# Minibinder variants against phosphoribosylformylglycinamidine synthase

The target is phosphoribosylformylglycinamidine synthase from Gammaproteobacteria.

Target sequence: MMEILRGSPALSAFRINKLLARFQAANIPVSTIYAEYVHFADLNAPLGGEDRERLARLLKYGPSLSSHTPTGKLLLVTPRPGTISPWSSKATDIAHNCGLSQVVRLERGVAYYVEAGTLSADQWAVVADELHDRMMESVFDALEEGAKLFASASA

Starting binder sequence: SKEEEERQIRIVLHMSKPLLVPLFKKAKDKKEALKIAKHMMYIHTGQDFPEKTVERVYDLVMKAAN

Structure prediction before any mutation:
Amino acid sequence: MMEILRGSPALSAFRINKLLARFQAANIPVSTIYAEYVHFADLNAPLGGEDRERLARLLKYGPSLSSHTPTGKLLLVTPRPGTISPWSSKATDIAHNCGLSQVVRLERGVAYYVEAGTLSADQWAVVADELHDRMMESVFDALEEGAKLFASASA
Amino acid sequence: SKEEEERQIRIVLHMSKPLLVPLFKKAKDKKEALKIAKHMMYIHTGQDFPEKTVERVYDLVMKAAN
């Protein structure tokens, strides 16, 4: 089973404004960008309330933002499926040290929420290229696709 | 920058101290505790900090636990 845990903002206002300026210079009508970390927990058993709170605290490393859902088109950037990132290895080890034996593996992505006018497919490709490393990362359009990070390659 | 590094250290201490105190007490020795601290700082900041900075975080957490 998998849980999705929202994290803290992933980009400063300065970094967001630089991205917006780049899109405007390229005539891509992006009006806002919000980015937050999102965590995917592959679990072998459900987390109880105390364990879930402990995991949430481990995965929150910045100020909390509003609890309402961000708006705009979601671009979920994750490490490329089929690899285990250095972040994943260290975070999973710490979770086990905290007594969270239910956690098989943790992975982290960035959820970008992009508000724009009507963009062509080519314009969306430029936006996605700016937001991820094509060699090391994958882009998805739904948070639930984070399950692909834990898909077995044994077949 | 040094200013950004100090801000990140403060965030790690503020958010992680309740987790780090029991982890440091459970660790077999200080070497293991410093490894845990280094990894906790990495997963929160994306950076590997020098050993001296990691030791400072350890000392600050243990001082606050007393």

Nothing here is measured; every structure and every effect on binding is a computed prediction.

## Round 1: L19E and L23N

The L19E/L23N variant is predicted to bind far less tightly than the starting design, which serves as the reference until a variant improves on it. Binder Leu19 lies against target Arg57 and Leu58, and binder Leu23 against target Asn97 and Cys98. With both helix 1 leucines made polar, no reliable pose emerges. Lost hydrophobic contact is a likely cause, though the two effects cannot be separated.

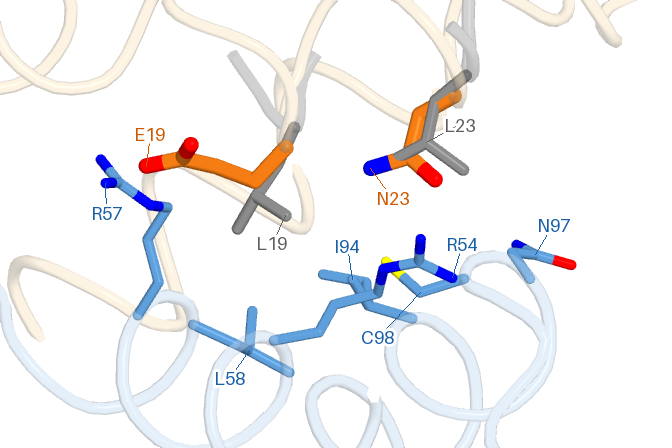
L19E and L23N overlaid on the reference pose near target Arg57, Leu58, Asn97 and Cys98, with old side chains gray, new ones orange and target residues blue. The close-ups each come from a single predicted structure, whose polar contacts are dashed; the description keeps to bonds found in a majority of the models.

## Round 2: I43V

I43V is predicted to destabilize the complex. Ile43, in binder helix 2, nestles among target Leu58, Trp87, Lys90, Ala91 and Ile94 and makes a backbone hydrogen bond to Trp87. The variant cannot be placed confidently; valine, one carbon smaller, may underfill this largely nonpolar pocket.

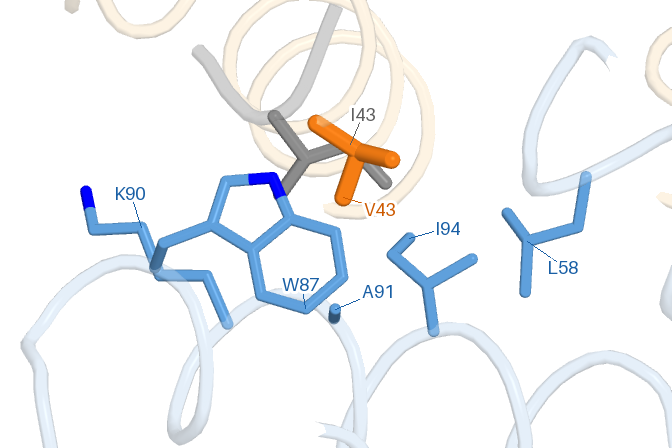
I43V among target Leu58, Trp87, Lys90, Ala91 and Ile94.

## Round 3: L19D and I43V

The computed consequence of L19D with I43V is weakened binding. No convincing pose forms. Aspartate removes the nonpolar side chain facing target Arg57 and Leu58, but I43V is already unfavorable alone, so the cost of L19D is unclear.

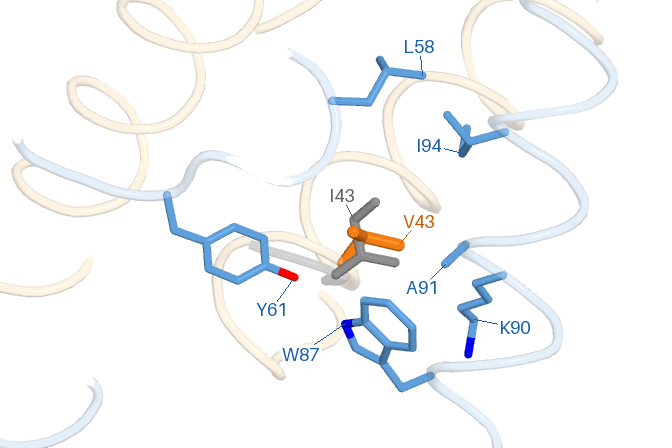
I43V with target Leu58, Tyr61, Trp87 and Ile94.

## Round 4: K26M and Y42F

For the K26M/Y42F variant, binding is expected to deteriorate sharply. Binder Lys26 only grazes target Asn97, whereas binder Tyr42 rests on target Trp87 and Lys90. The variant's placement is uncertain. The tyrosine hydroxyl may matter, but K26M could also contribute.

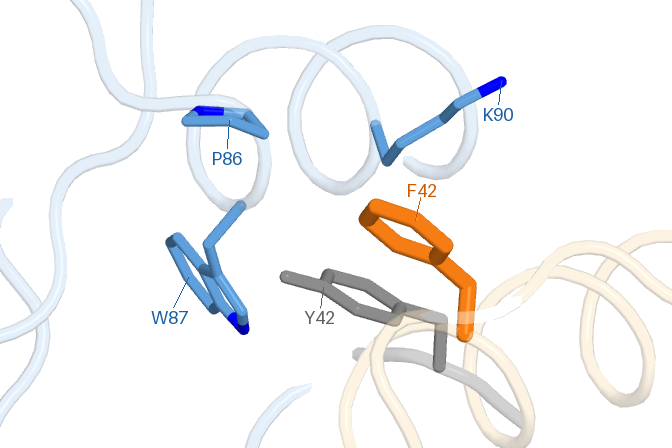
Y42F beside target Pro86, Trp87 and Lys90.

## Round 5: I36V and Y42Q

The modelled complex with I36V and Y42Q is much less tight than the reference. Binder Ile36 makes marginal contact with target Ile94 and Asn97, so losing the aromatic ring against target Trp87 and Lys90 seems the likelier cause. There is no dependable pose to check this against.

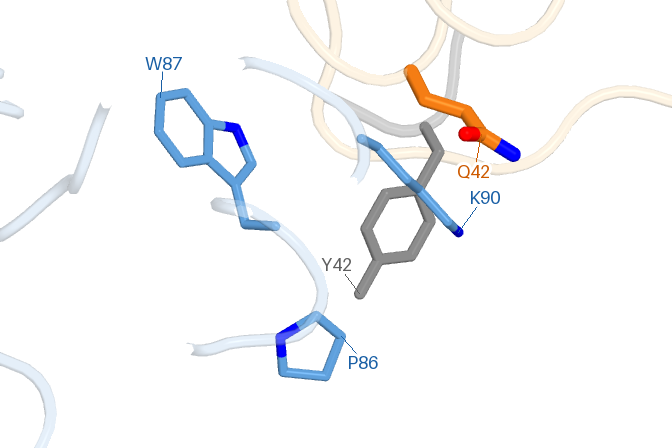
Y42Q near target Pro86, Trp87 and Lys90.

## Round 6: I11R

I11R greatly stabilizes the predicted complex, and this variant becomes the reference. In binder helix 1, isoleucine and arginine alike only brush target Tyr61, while binder His44 loses its hydrogen bond to the backbone of target Leu58. Arginine may suit the interface edge better, but the contacts do not explain the gain.

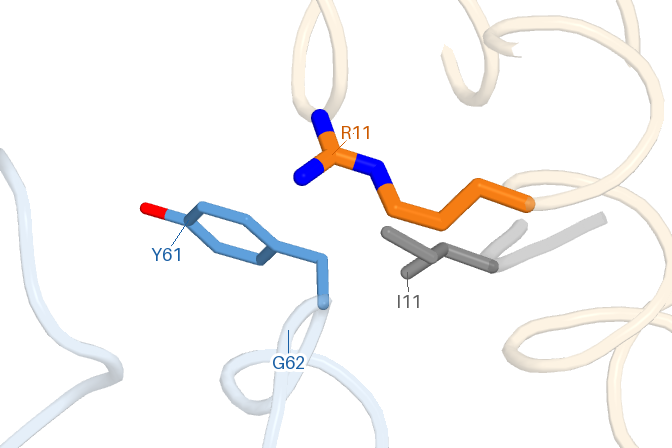
I11R beside target Tyr61 and Gly62.

## Round 7: M40E

The predicted consequence of M40E is severely weakened binding. Binder Met40 spans target Leu58 and Ile94, and the glutamate variant has no well-defined pose. Burying a carboxylate between these hydrophobic side chains would probably strip it of water without compensation.

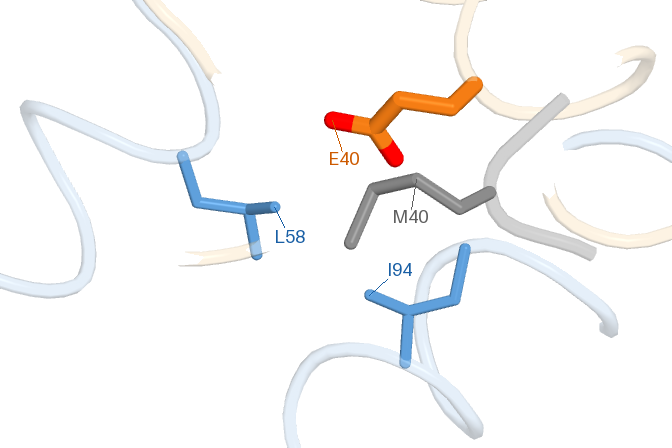
M40E with target Leu58 and Ile94.

## Round 8: I43V and D48W

With I43V and D48W, binding is expected to deteriorate greatly. Binder Val43 retains the pocket contacts but lacks the backbone hydrogen bond to target Arg108 that isoleucine makes in the current reference. Trp48, in a binder loop, leans on target Lys90, which aspartate scarcely reaches, while binder Tyr42 loses target Pro86. The added contact apparently cannot offset the losses.

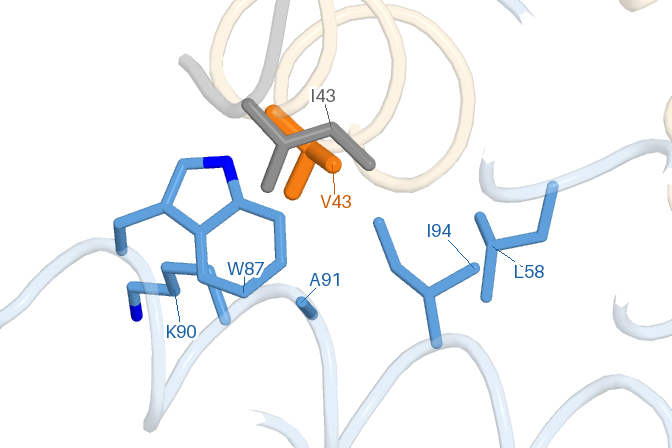
I43V surrounded by target Trp87, Lys90, Ala91 and Ile94.

## Round 9: L23V and Y42D

The L23V/Y42D variant is computed to bind far less tightly than the reference. Valine shortens the side chain facing target Asn97 and Cys98, and aspartate removes the ring covering target Pro86, Trp87 and Lys90. Either loss could explain why the binder finds no reliable position.

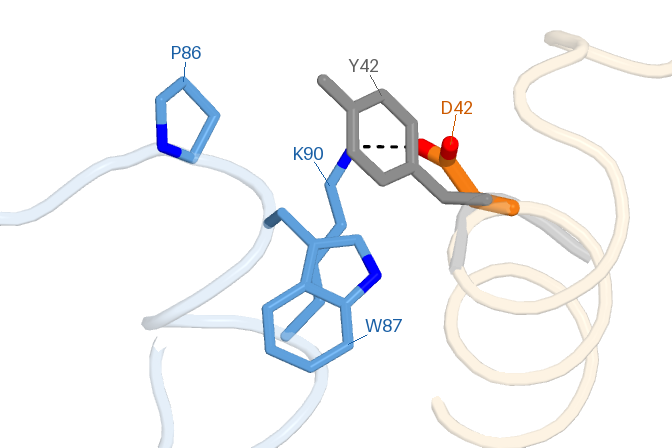
Y42D next to target Pro86, Trp87 and Lys90.

## Round 10: H39Q and H44F

Together, H39Q and H44F strongly destabilize the modelled complex. Binder His39 sits against target Lys90 and Ile94, and binder His44 against target Tyr61. Glutamine gives up a ring, and phenylalanine gives up side-chain hydrogen bonding. Without a trustworthy pose, neither can be singled out.

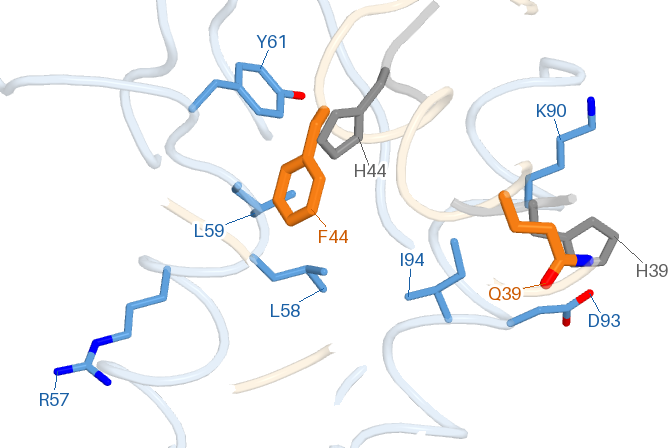
H39Q and H44F with target Leu58, Tyr61, Lys90 and Ile94.

## Round 11: M40W and I43M

The expected consequence of M40W with I43M is much weaker binding. Unlike methionine, binder Trp40 misses target Leu58 and hardly reaches Ile94, suggesting that its bulky ring fits poorly. Binder Met43 picks up target Leu58 and Leu59 but loses Lys90 and the backbone hydrogen bond to Arg108.

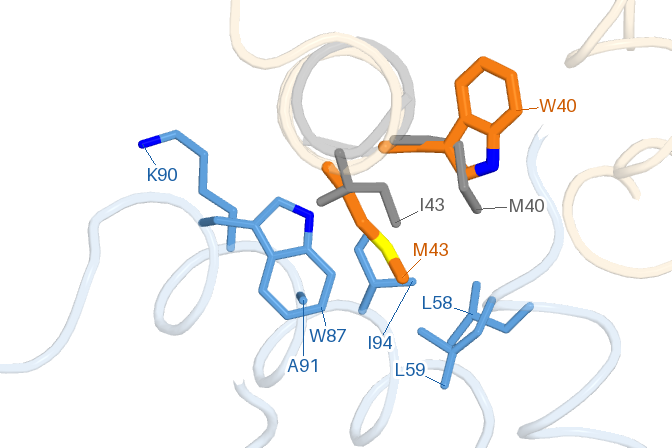
M40W and I43M among target Leu58, Leu59, Trp87 and Ile94.

## Round 12: I43V and H44Y

For the I43V/H44Y variant, predicted binding deteriorates. Binder Tyr44 meets target Tyr61 as histidine does, while binder Val43 again lacks the backbone hydrogen bond to target Arg108. Given round 2, valine alone could account for the decline.

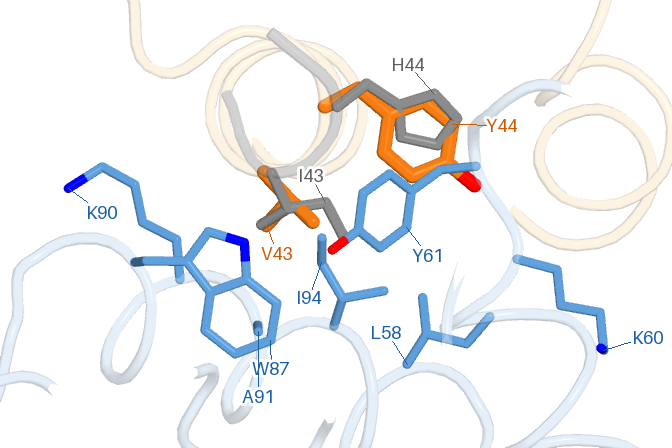
I43V and H44Y with target Leu58, Tyr61, Trp87 and Ile94.

## Round 13: Y42I

The Y42I complex is predicted to be far less tight than the reference. Binder Ile42 keeps contact with target Lys90 but loses Pro86 and Trp87. This lone substitution suggests that a short, branched side chain cannot cover the surface that tyrosine's flat ring does.

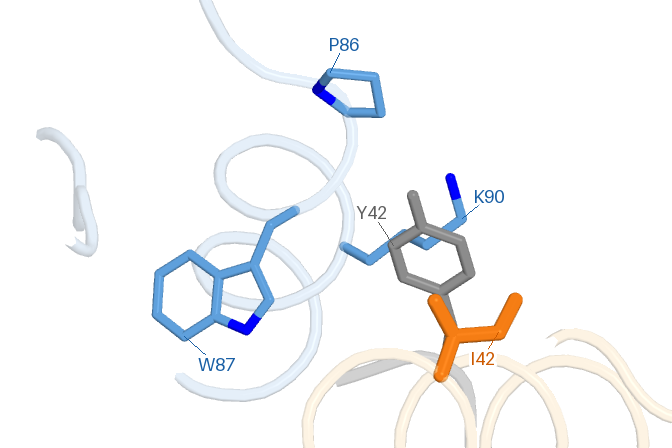
Y42I alongside target Pro86, Trp87 and Lys90.

## Round 14: K2D and H39I

K2D with H39I markedly destabilizes the computed complex. Binder position 2 has no lasting target contact before or after, and binder Ile39 touches target Lys90 and Ile94 as histidine does. Binder Tyr42 loses target Pro86, but the contacts hardly explain so large a decline.

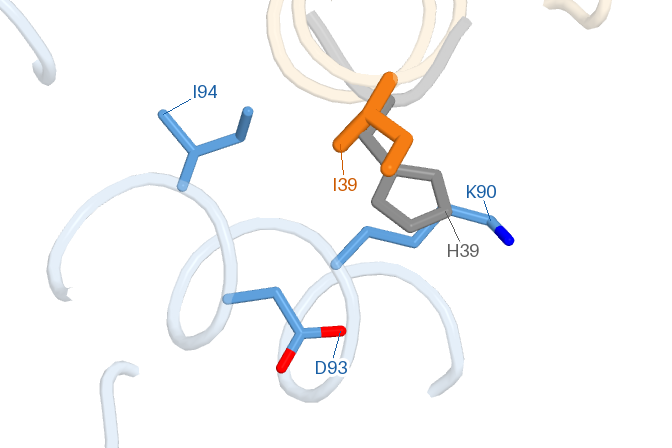
H39I near target Lys90, Asp93 and Ile94.

## Round 15: H39E and M40I

The modelled consequence of H39E with M40I is greatly weakened binding. The original pair covers target Leu58, Lys90 and Ile94, whereas the variant has no credible pose. Glutamate may be repelled by nearby target Asp93, and isoleucine may lack methionine's reach.

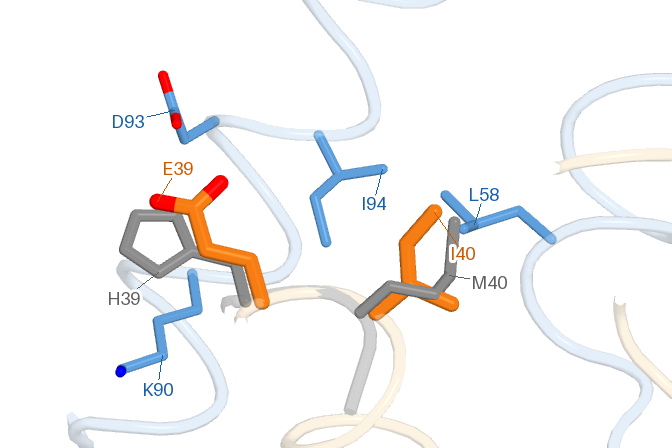
H39E and M40I with target Leu58, Lys90, Asp93 and Ile94.

## Round 16: H39N and G46D

For the H39N/G46D variant, binding is expected to improve, and both substitutions join I11R in the reference. Binder Asn39 preserves histidine's contacts with target Lys90 and Ile94. In the binder loop, where glycine has no consistent partner, Asp46 forms a salt bridge with target Arg108. That charge pair plausibly helps, although neither substitution is tested alone.

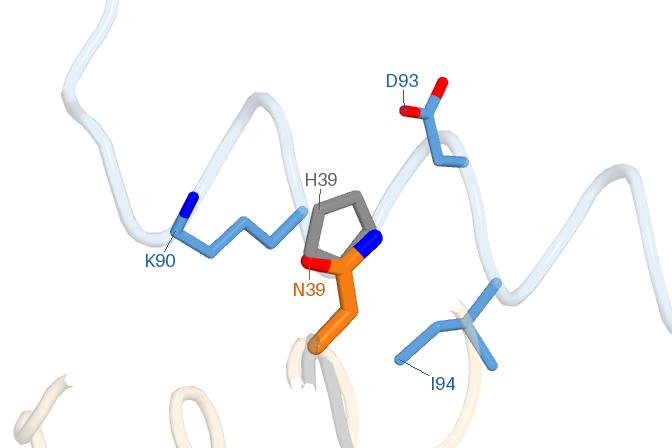
H39N beside target Lys90, Asp93 and Ile94.

## Round 17: I43S

The I43S variant is predicted to bind much less tightly than the reference. Binder Ser43 keeps the backbone hydrogen bond to target Trp87 but loses the one to Arg108 and all packing against Trp87, Lys90, Ala91 and Ile94. Small, polar serine probably leaves the pocket unfilled.

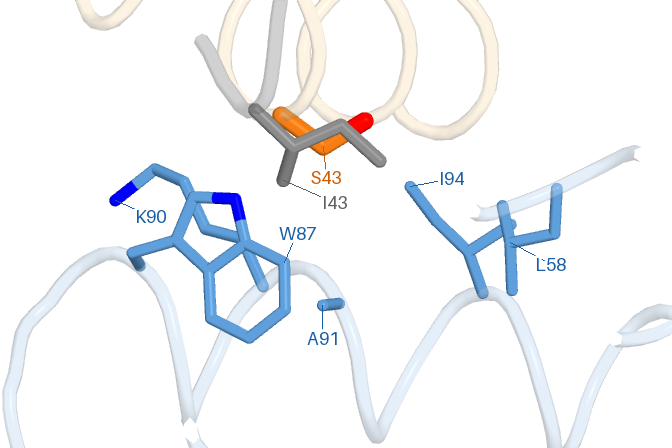
I43S among target Trp87, Lys90, Ala91 and Ile94.

## Round 18: Y42W and D48Y

Y42W with D48Y is computed to destabilize the complex severely. Binder Trp42 still covers target Pro86, Trp87 and Lys90, but binder Tyr48 lacks aspartate's faint contact with Lys90, and binder Asn39 loses target Ile94. The larger ring may displace its neighbors, though the cause remains uncertain.

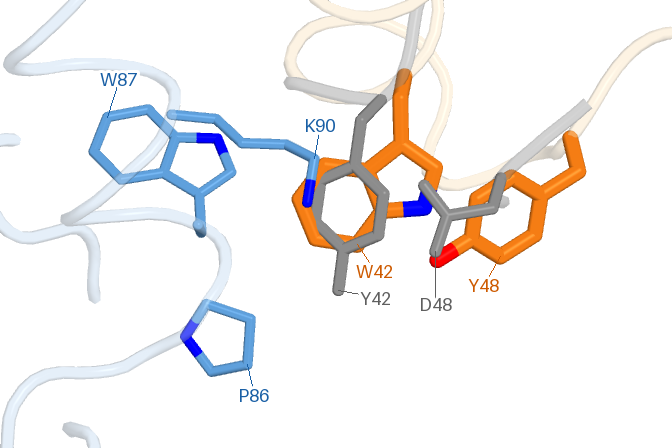
Y42W and D48Y with target Pro86, Trp87 and Lys90.

## Round 19: M15Y and I36H

The predicted consequence of M15Y with I36H is greatly strengthened binding, and both are kept. Binder Tyr15 retains methionine's contacts with target Lys60 and Tyr61, extends to Gly62 and hydrogen-bonds to its backbone. Binder His36 lies against target Asn97, as isoleucine does in the reference, and binder Lys35 gains a salt bridge with target Asp93. Tyrosine seems to suit this target loop by offering both a packing surface and a polar group, but the gain belongs to the pair.

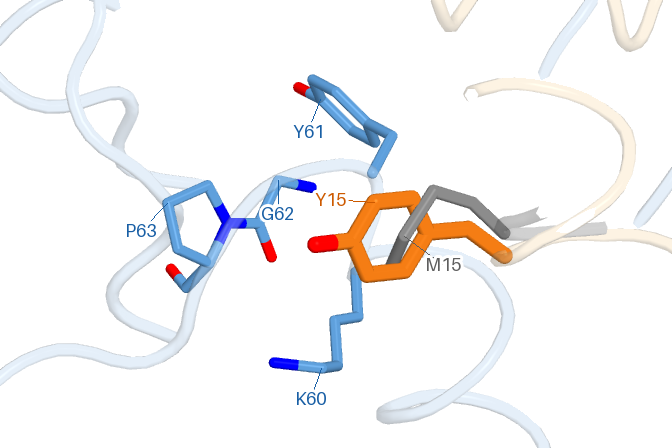
M15Y beside target Lys60, Tyr61, Gly62 and Pro63.

## What the target wants from a binder

The best design carries I11R, M15Y, I36H, H39N and G46D. It has a confidently modelled interface and is predicted to bind far more tightly than the start.

Final sequence: SKEEEERQIRRVLHYSKPLLVPLFKKAKDKKEALKHAKNMMYIHTDQDFPEKTVERVYDLVMKAAN

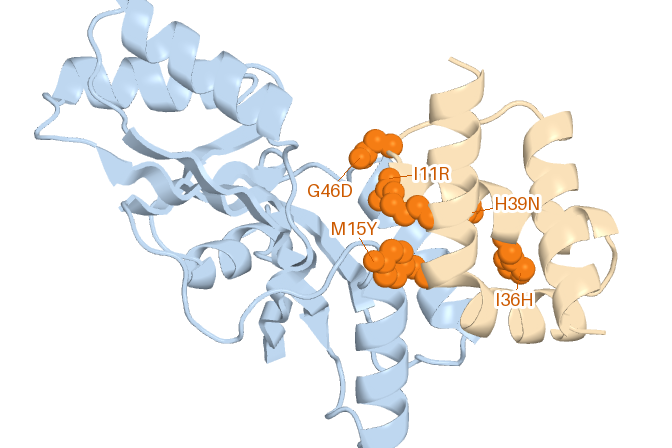
The final complex, with the target pale blue, the binder pale orange and side chains that differ from the start as orange spheres.

The predictions favor a hydrophobic center on binder helix 2, with each position supported by a single substitution. Flexible Met40 suits target Leu58 and Ile94, binder Tyr42 covers target Pro86, Trp87 and Lys90, and binder Ile43 fills the pocket by target Trp87 and Ala91. Keeping binder Leu19, Leu23 and His44 is also favored, though only paired substitutions test them.

Around this center, the predictions favor polar side chains with matching partners. Binder Arg11 helps on its own and, in the final model, hydrogen-bonds to the backbone of target Tyr61. Binder Tyr15 bonds to the backbone of target Gly62, while binder Lys35 and Asp46 pair with target Asp93 and Arg108, respectively. The evidence for binder Tyr15 is shared with His36, and that for Asp46 with Asn39.

On the binder, the predictions argue against a negative charge at position 40, a smaller side chain at 43, and replacing Tyr42, since even the variants with other aromatic rings there fare poorly. The hydrogen bond from binder His44 to target Leu58 appears dispensable: it returns in several unfavorable variants and is absent from the best design.